The target was the HI0074 family nucleotidyltransferase substrate-binding subunit.

Target sequence: MKDPKKYTKIELGFSKLSRALISLEDIVFKPVLEDRSNIDATIQRFEFTIELFWKLLRVILESKGVEVQYPKDVLREAFKGHLIDHEQEWLKMLLDRNITSHTYDEQLADKIYNNIRSYIPTLRSTFDKLNFLNHLPYV

Starting nanobody, numbered sequentially along its chain: EVQLVESGGGLVQPGGSLTLSCAASGFSISSYIMAWYRQAPGKKRELVAYILKDGSTDYMKSVKGRFTISRDNAKNSVYLQMNSLRAEDTAVYYCAAYSARLGKNYWGQGTLVTVSS

Here is the predicted structure of the unmutated complex.
């Protein structure tokens, strides 16, 4: 059995990510409100979800003896280790997260909002895979 | 009632092939990750292969290139094609279904595969 503190950290990461992903899924396909608040909320929830994803991947990689610090490196090592698929889509998600963190622009926000809608299947599939691998059904 | 029923196990010589089948009833596998596990005598059960809802697969290192998992959602069934079998593949093979969203985890009763000359 791995270090108990690392298992607790990984379990907390899955719990936080599950709630964030459900929250993102709940809002992402709702009609755009006149005040555009659901676009801003979708982008904010996406940014938070991506943050939780790469940090969880980092902790999982650390538990396997792989030490990486930066988000791009974490995603690349996770792809090499078969924790994620669709490496280019993940790198594009990270780019979109970084763009929205630095600038507000309605046209850019609309573009990223539409991109987020297309990312949902990959986000859900990746979470389900990681959760399955971490909680392997056995005994 | 929910069931996973494995079939296709048996005795085979080294280098031979077998196809395992897993038929699900009482639920639809379309919402589940499906997996094959195996348990050799005196060892812990280990993951052999899994297949995601979108058809993506992965395998344990020792079986990669020899085994192929597949799913047929319309027939509610999962398969494991085992080629180039070795004595170390001798085990009881279990089909499993997993859904994190539903909080469900189902197991079959197992089918014995024996690889022996």
């Amino acid at each position: 059995m791995k270090d108990p503190k690392k298992y607790t950290k990984i379990e907390l990461g899955f719990s936080k990510l599950s709630r964030a992903l459900i929250s993102l899924e709940d809002i992402v396909f709702k009609p755009v409100l006149e005040d555009r608040s659901n676009i801003d909320a979708t982008i904010q929830r996406f940014e938070f979800t991506i943050e939780l994803f790469w940090k969880l991947l980092r902790v999982i990689l650390e538990s396997k003896g792989v030490e990486v610090q930066y988000p791009k490196d974490v995603l690349r090592e996770a792809f090499k280790g078969h924790l994620i698929d669709h490496e280019q889509e993940w790198l594009k998600m990270l780019l979109d997260r970084n763009i929205t963190s630095h600038t507000y622009d309605e046209q850019l926000a609309d573009k990223i909002y539409n991109n987020i809608r297309s990312y949902i299947p990959t986000l859900r599939s990746t979470f389900d895979k990681l959760n399955f691998l971490n909680h392997l059904p056995y005994v | 009632e929910v069931q996973l029923v494995e079939s296709g196990g048996g005795l085979v010589q080294p280098g031979g092939s077998l196809t395992l089948s897993c038929a699900a009833s009482g639920f639809s596998i379309s919402s589940y990750i499906m997996a094959w596990y195996r348990q050799a005598p005196g060892k812990k059960r280990e993951l052999v292969a899994y297949i995601l809802k979108d058809g993506s697969t992965d395998y344990m290192k020792s079986v990669k290139g020899r085994f192929t998992i597949s799913r047929d959602n319309a027939k509610n069934s999962v398969y494991l094609q085992m080629n180039s079998l070795r004595a170390e593949d001798t085990a009881v093979y279990y089909c499993a279904a997993y859904s994190a969203r539903l909080g469900k985890n189902y197991w079959g009763q197992g089918t014995l595969v024996t690889v022996s000359s």

All structures and binding outcomes described here were computed rather than measured.

## Mutant 1: Y50->W, N105->M

Binder Y50, in CDR2, lay against target F132 and L133, while N105, in CDR3, touched target P137. The predicted effect of the pair was affinity-reducing, so the starting design remained the incumbent. No reliable pose emerged to suggest which substitution was responsible.

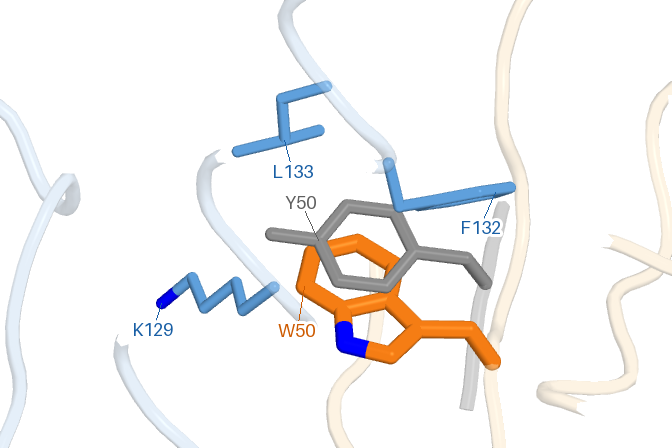
Y50->W near target K129, F132 and L133, with the old side chain gray, the new one orange and target residues blue. In every panel, a dashed line is a polar contact in that particular model; the text follows the consensus of the predictions, so the two can differ.

## Mutant 2: Y98->T, A100->K, R101->Y

In CDR3, Y98 hydrogen-bonded to target N131 and touched F132 and P137. Binder A100 met target N131, and R101 formed a salt bridge with target E25 near R124. In the modelled complex, this mutant bound less favorably than the incumbent. Its placement was uncertain, but losing those polar interactions may have contributed.

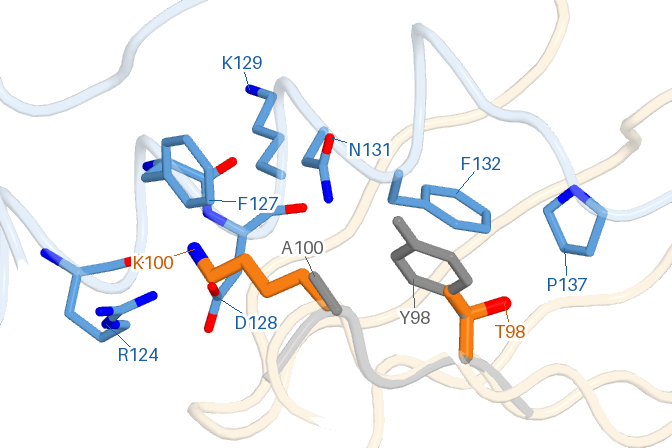
Y98->T and A100->K, overlaid on the incumbent's pose, near target N131, F132 and P137.

## Mutant 3: K53->R, S56->T

In CDR2, K53 formed a salt bridge with target D128, while S56 had no consistent partner. Relative to the incumbent, the pair raised predicted affinity, and both were kept. Binder R53 sat near the likewise positive target R124 without the bridge, and T56 made no steady contact, leaving the gain unexplained.

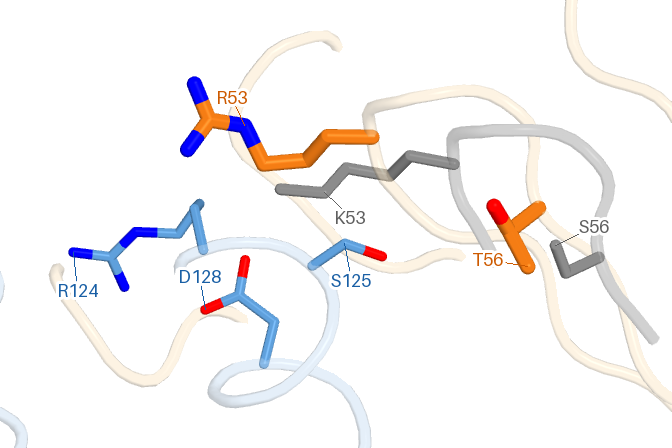
K53->R and S56->T with target R124, S125 and D128.

## Mutant 4: Y98->I

The incumbent's Y98 hydrogen-bonded to target N131 and rested against F132. Isoleucine here was predicted to strongly disfavor binding. No dependable pose was found, plausibly because isoleucine offers neither an aromatic ring nor a hydroxyl.

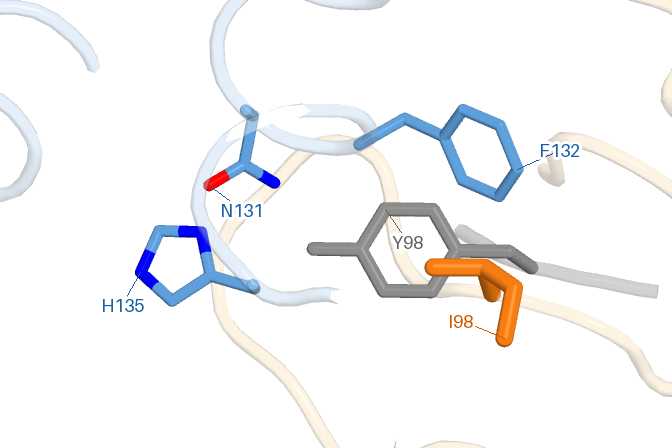
Y98->I beside target N131, F132 and H135.

## Mutant 5: Y98->K

Lysine replaced the same tyrosine against target N131 and F132. After this substitution, the binder was expected to bind far more loosely. Its pose was unresolved; a flexible, charged chain probably made a poor replacement for a ring beside phenylalanine.

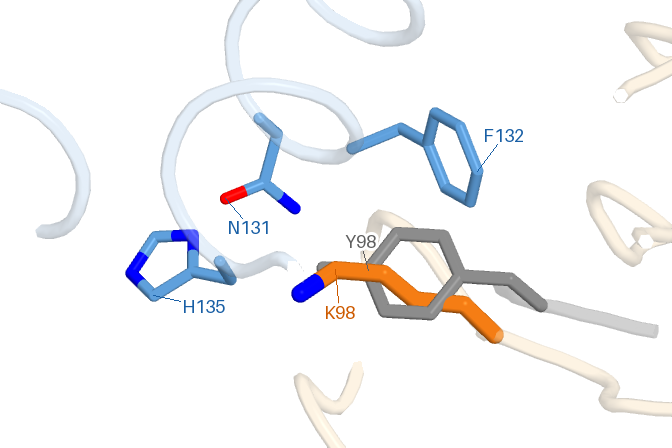
Y98->K beside target N131, F132 and H135.

## Mutant 6: D54->E, Y98->K, R101->N

Binder D54, in CDR2, grazed target S125, Y98 engaged target N131 and F132, and R101 paired with target E25. The combination was predicted to be strongly affinity-reducing and gave no trustworthy pose. Y98->K alone had caused a large drop, so little could be learned about its companions.

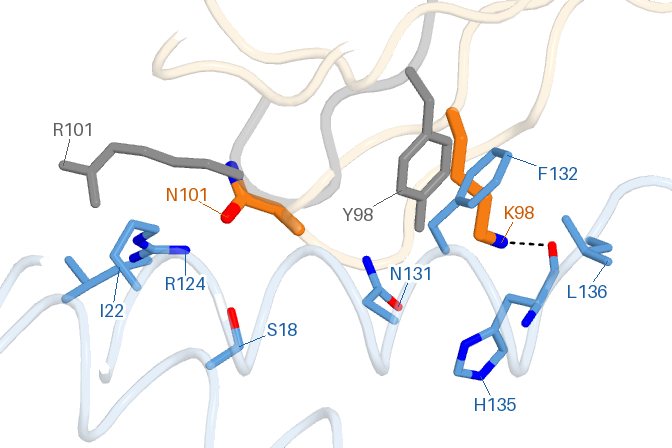
Y98->K and R101->N with target I22, R124, N131 and F132.

## Mutant 7: Y50->L

Binder Y50 covered the hydrophobic target pair F132 and L133. In the computed complex, the leucine mutant bound far less favorably than the incumbent. It could not be placed reliably, suggesting that hydrophobicity alone was insufficient here.

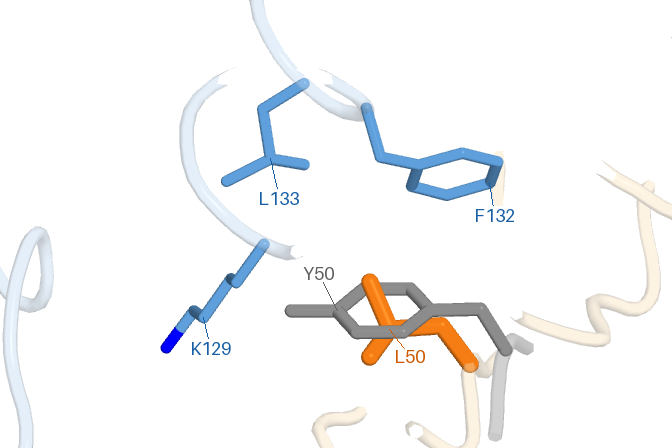
Y50->L near target K129, F132 and L133.

## Mutant 8: Y50->I

Isoleucine, branched nearer the backbone, replaced the same ring on target F132 and L133. Against the incumbent, it sharply lowered predicted affinity. The pose was again uncertain, and both aliphatic replacements may have lacked tyrosine's reach and flat face.

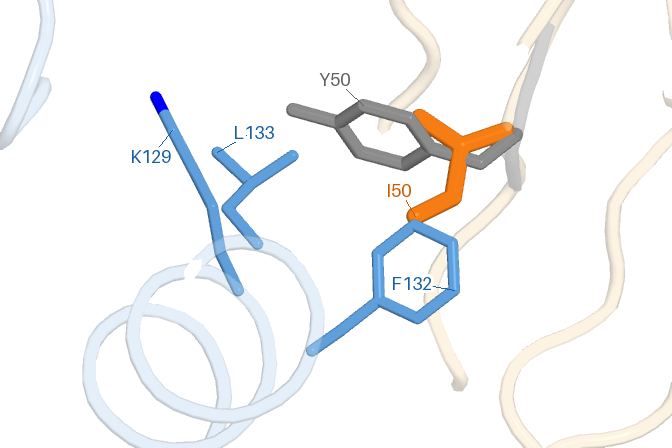
Y50->I, overlaid on the incumbent's pose, near target K129, F132 and L133.

## Mutant 9: I33->N, R53->K, Y98->A

Binder I33, in CDR1, touched target D128 and F132, R53 lay near target R124, and Y98 engaged target N131 and F132. Together, the substitutions heavily disfavored modelled binding. No clear pose remained; stripping two hydrophobic neighbors from target F132 was a possible cause.

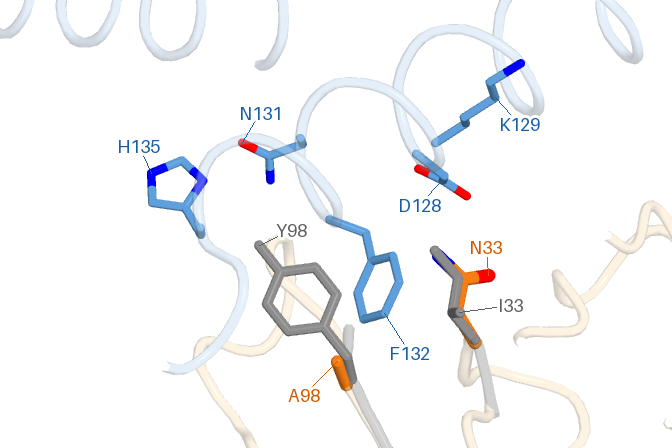
I33->N and Y98->A, overlaid on the incumbent's pose, near target D128, N131 and F132.

## Mutant 10: S99->D, A100->S, G103->F

Of these CDR3 residues, only A100 made steady contact, with target F127 and N131. After the substitutions, the binder was predicted to bind tighter and became the incumbent.

Binder S100 hydrogen-bonded to target D128 and formed a backbone hydrogen bond with N131. Binder F103 lay against target N131 and H135, while D99 had no regular partner. Elsewhere, R53 gained a salt bridge with target D128, and Y98 reached target H135. The added hydroxyl and ring may both have helped, though neither was isolated.

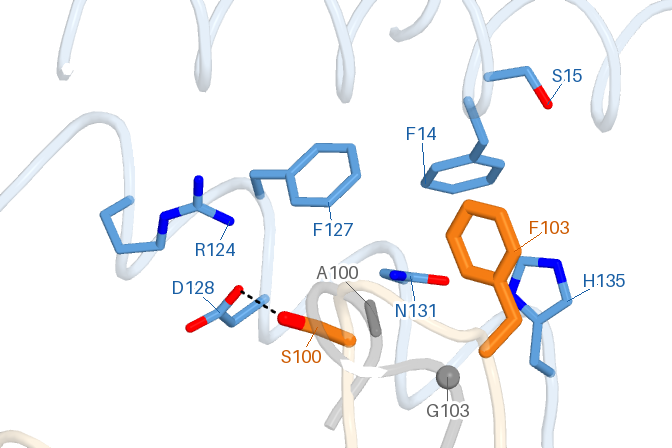
A100->S and G103->F with target F127, D128, N131 and H135.

## Mutant 11: I33->A

Binder I33 rested on target D128 and F132. The prediction for alanine was strongly affinity-reducing. No reliable pose emerged, and a lone methyl group probably left a gap beside the target's ring.

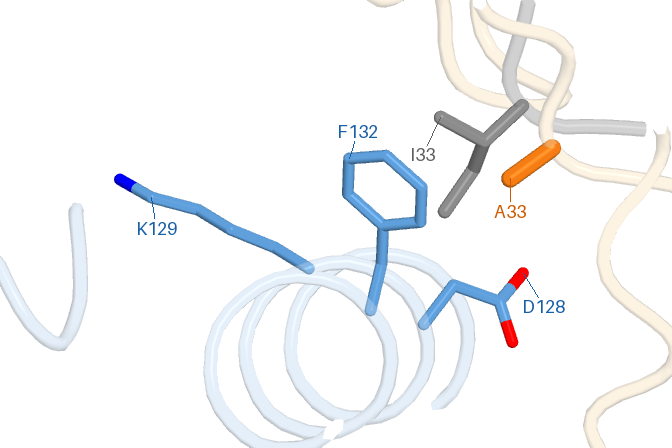
I33->A near target D128, K129 and F132.

## Mutant 12: N105->Q

Binder N105 now only brushed target P137. In the modelled complex, the glutamine mutant bound more favorably than the incumbent and replaced it. Binder Q105 lightly touched target F132 and P137, and F103 gained contact with target S18. Extra reach may have helped, although such faint contacts explained little.

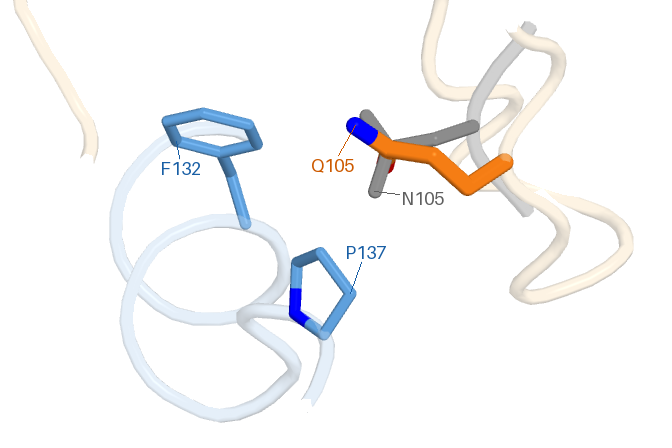
N105->Q beside target F132 and P137.

## Mutant 13: Y50->V, L52->Q, F103->N

Binder Y50 met target F132 and L133, its CDR2 neighbor L52 touched target K129, and F103 spanned target F14, S18, N131 and H135. With the incumbent as baseline, the trio greatly lowered computed affinity. The pose was unresolved, and lost hydrophobic packing in either loop could have been responsible.

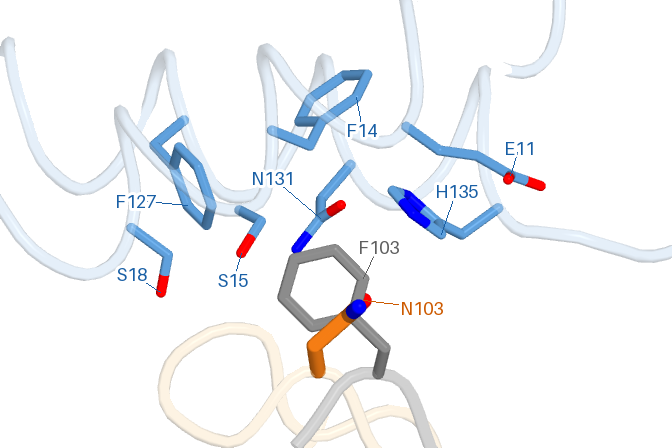
F103->N with target F14, S18, N131 and H135.

## Mutant 14: I33->V

Valine shortened binder I33, against target D128 and F132, by one carbon. This was predicted to favor binding and was kept. Binder V33 retained both partners, and S100 gained packing against target F127. Valine perhaps eased the fit while preserving branched bulk that alanine lacked.

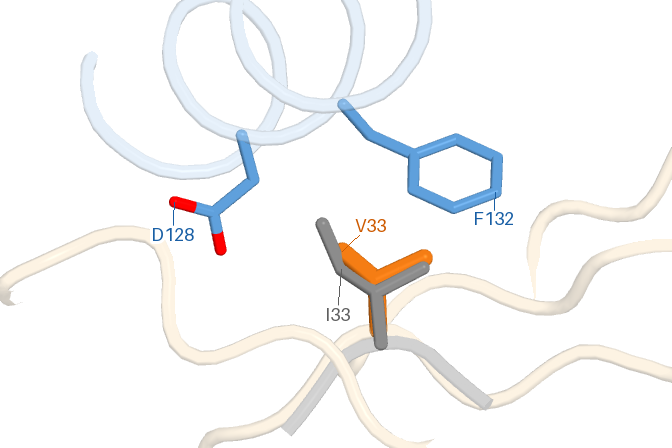
I33->V beside target D128 and F132.

## Mutant 15: R53->K

Binder R53 lay against target R124, despite their like charges, and formed a salt bridge with D128. After the substitution, the binder was expected to bind more loosely, so arginine stayed. Lysine still touched target R124 but lost the bridge, suggesting that arginine's longer, broader side chain served both neighbors better.

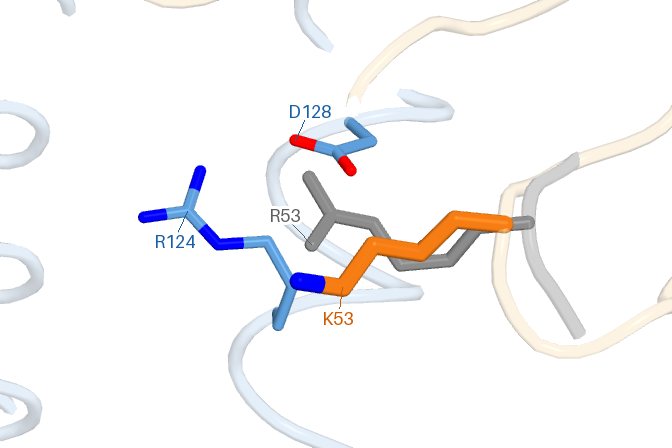
R53->K near target R124 and D128.

## Mutant 16: Y98->Q, S100->N

Binder Y98 engaged target N131, F132 and H135, while S100 touched target F127 and hydrogen-bonded with D128 and N131. The pair was computed to be strongly affinity-reducing.

Binder Q98 kept only target F132, and N100 merely skimmed target S18, R124, F127 and N131. Binder L52 gained target D128, but L47 lost target L136 and F103 lost target S18. The missing hydrogen bonds at both substituted positions probably contributed.

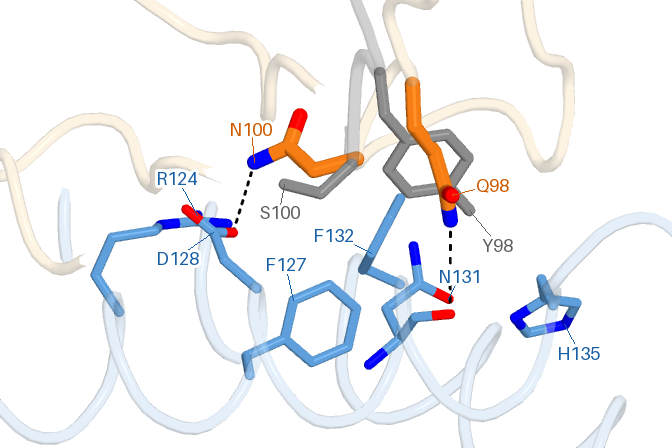
S100->N and Y98->Q with target D128, N131, F132 and H135.

## Mutant 17: D99->S, S100->T, L102->S

In CDR3, D99 and L102 lacked steady contacts, while S100 engaged target F127, D128 and N131. In the predicted complex, this mutant bound more favorably than the incumbent, and all three substitutions were kept.

Binder T100 retained the hydrogen bond to target D128, packed against F127, D128 and N131, and formed a backbone hydrogen bond with target S18 instead of N131. Binder L52 picked up target D128 as V33 released it, and F103 reached target S15. Threonine plausibly added packing while preserving the hydroxyl, but the other substitutions may have mattered too.

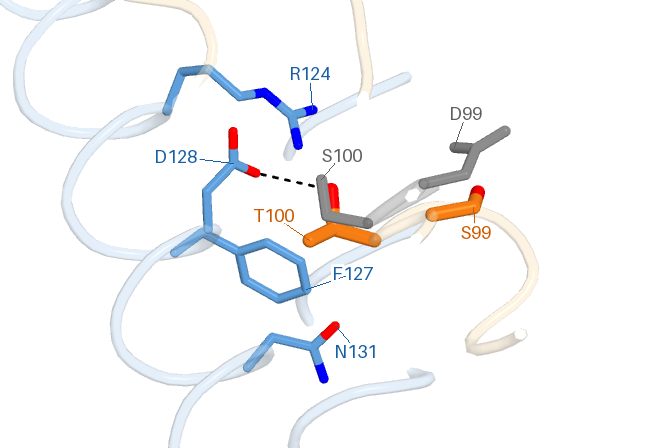
S100->T and D99->S with target R124, F127, D128 and N131.

## The resulting design

Mutant 17 was the overall best, with a confidently modelled interface and far better predicted binding than the start. It carried I33->V, K53->R, S56->T, A100->T, L102->S, G103->F and N105->Q, with position 99 back at serine.

Final sequence: EVQLVESGGGLVQPGGSLTLSCAASGFSISSYVMAWYRQAPGKKRELVAYILRDGTTDYMKSVKGRFTISRDNAKNSVYLQMNSLRAEDTAVYYCAAYSTRSFKQYWGQGTLVTVSS

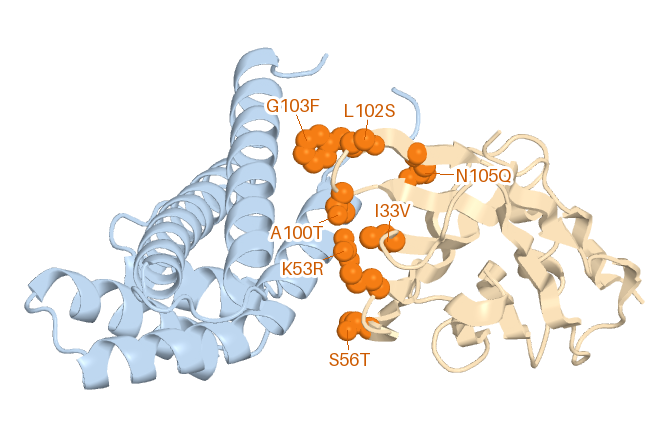
The final complex, with the target pale blue, the binder pale orange and side chains that differ from the start as orange spheres.

The predictions favored a hydrophobic surround for target F132, built from binder V33, A35, L47, Y50 and Y98. Tyrosine fared best at 50 and 98, the latter also hydrogen-bonding to target N131, while position 33 preferred a compact branched chain.

Around that core, they favored arginine at 53 for a salt bridge to target D128, and glutamine at 105, which ended up hydrogen-bonded to target H135. A small hydroxyl-bearing residue at 100, facing target D128, and phenylalanine at 103, against target S15, S18 and N131, were supported only in combinations.

The predictions argued against replacing either tyrosine, shrinking position 33 to alanine, or returning position 53 to lysine.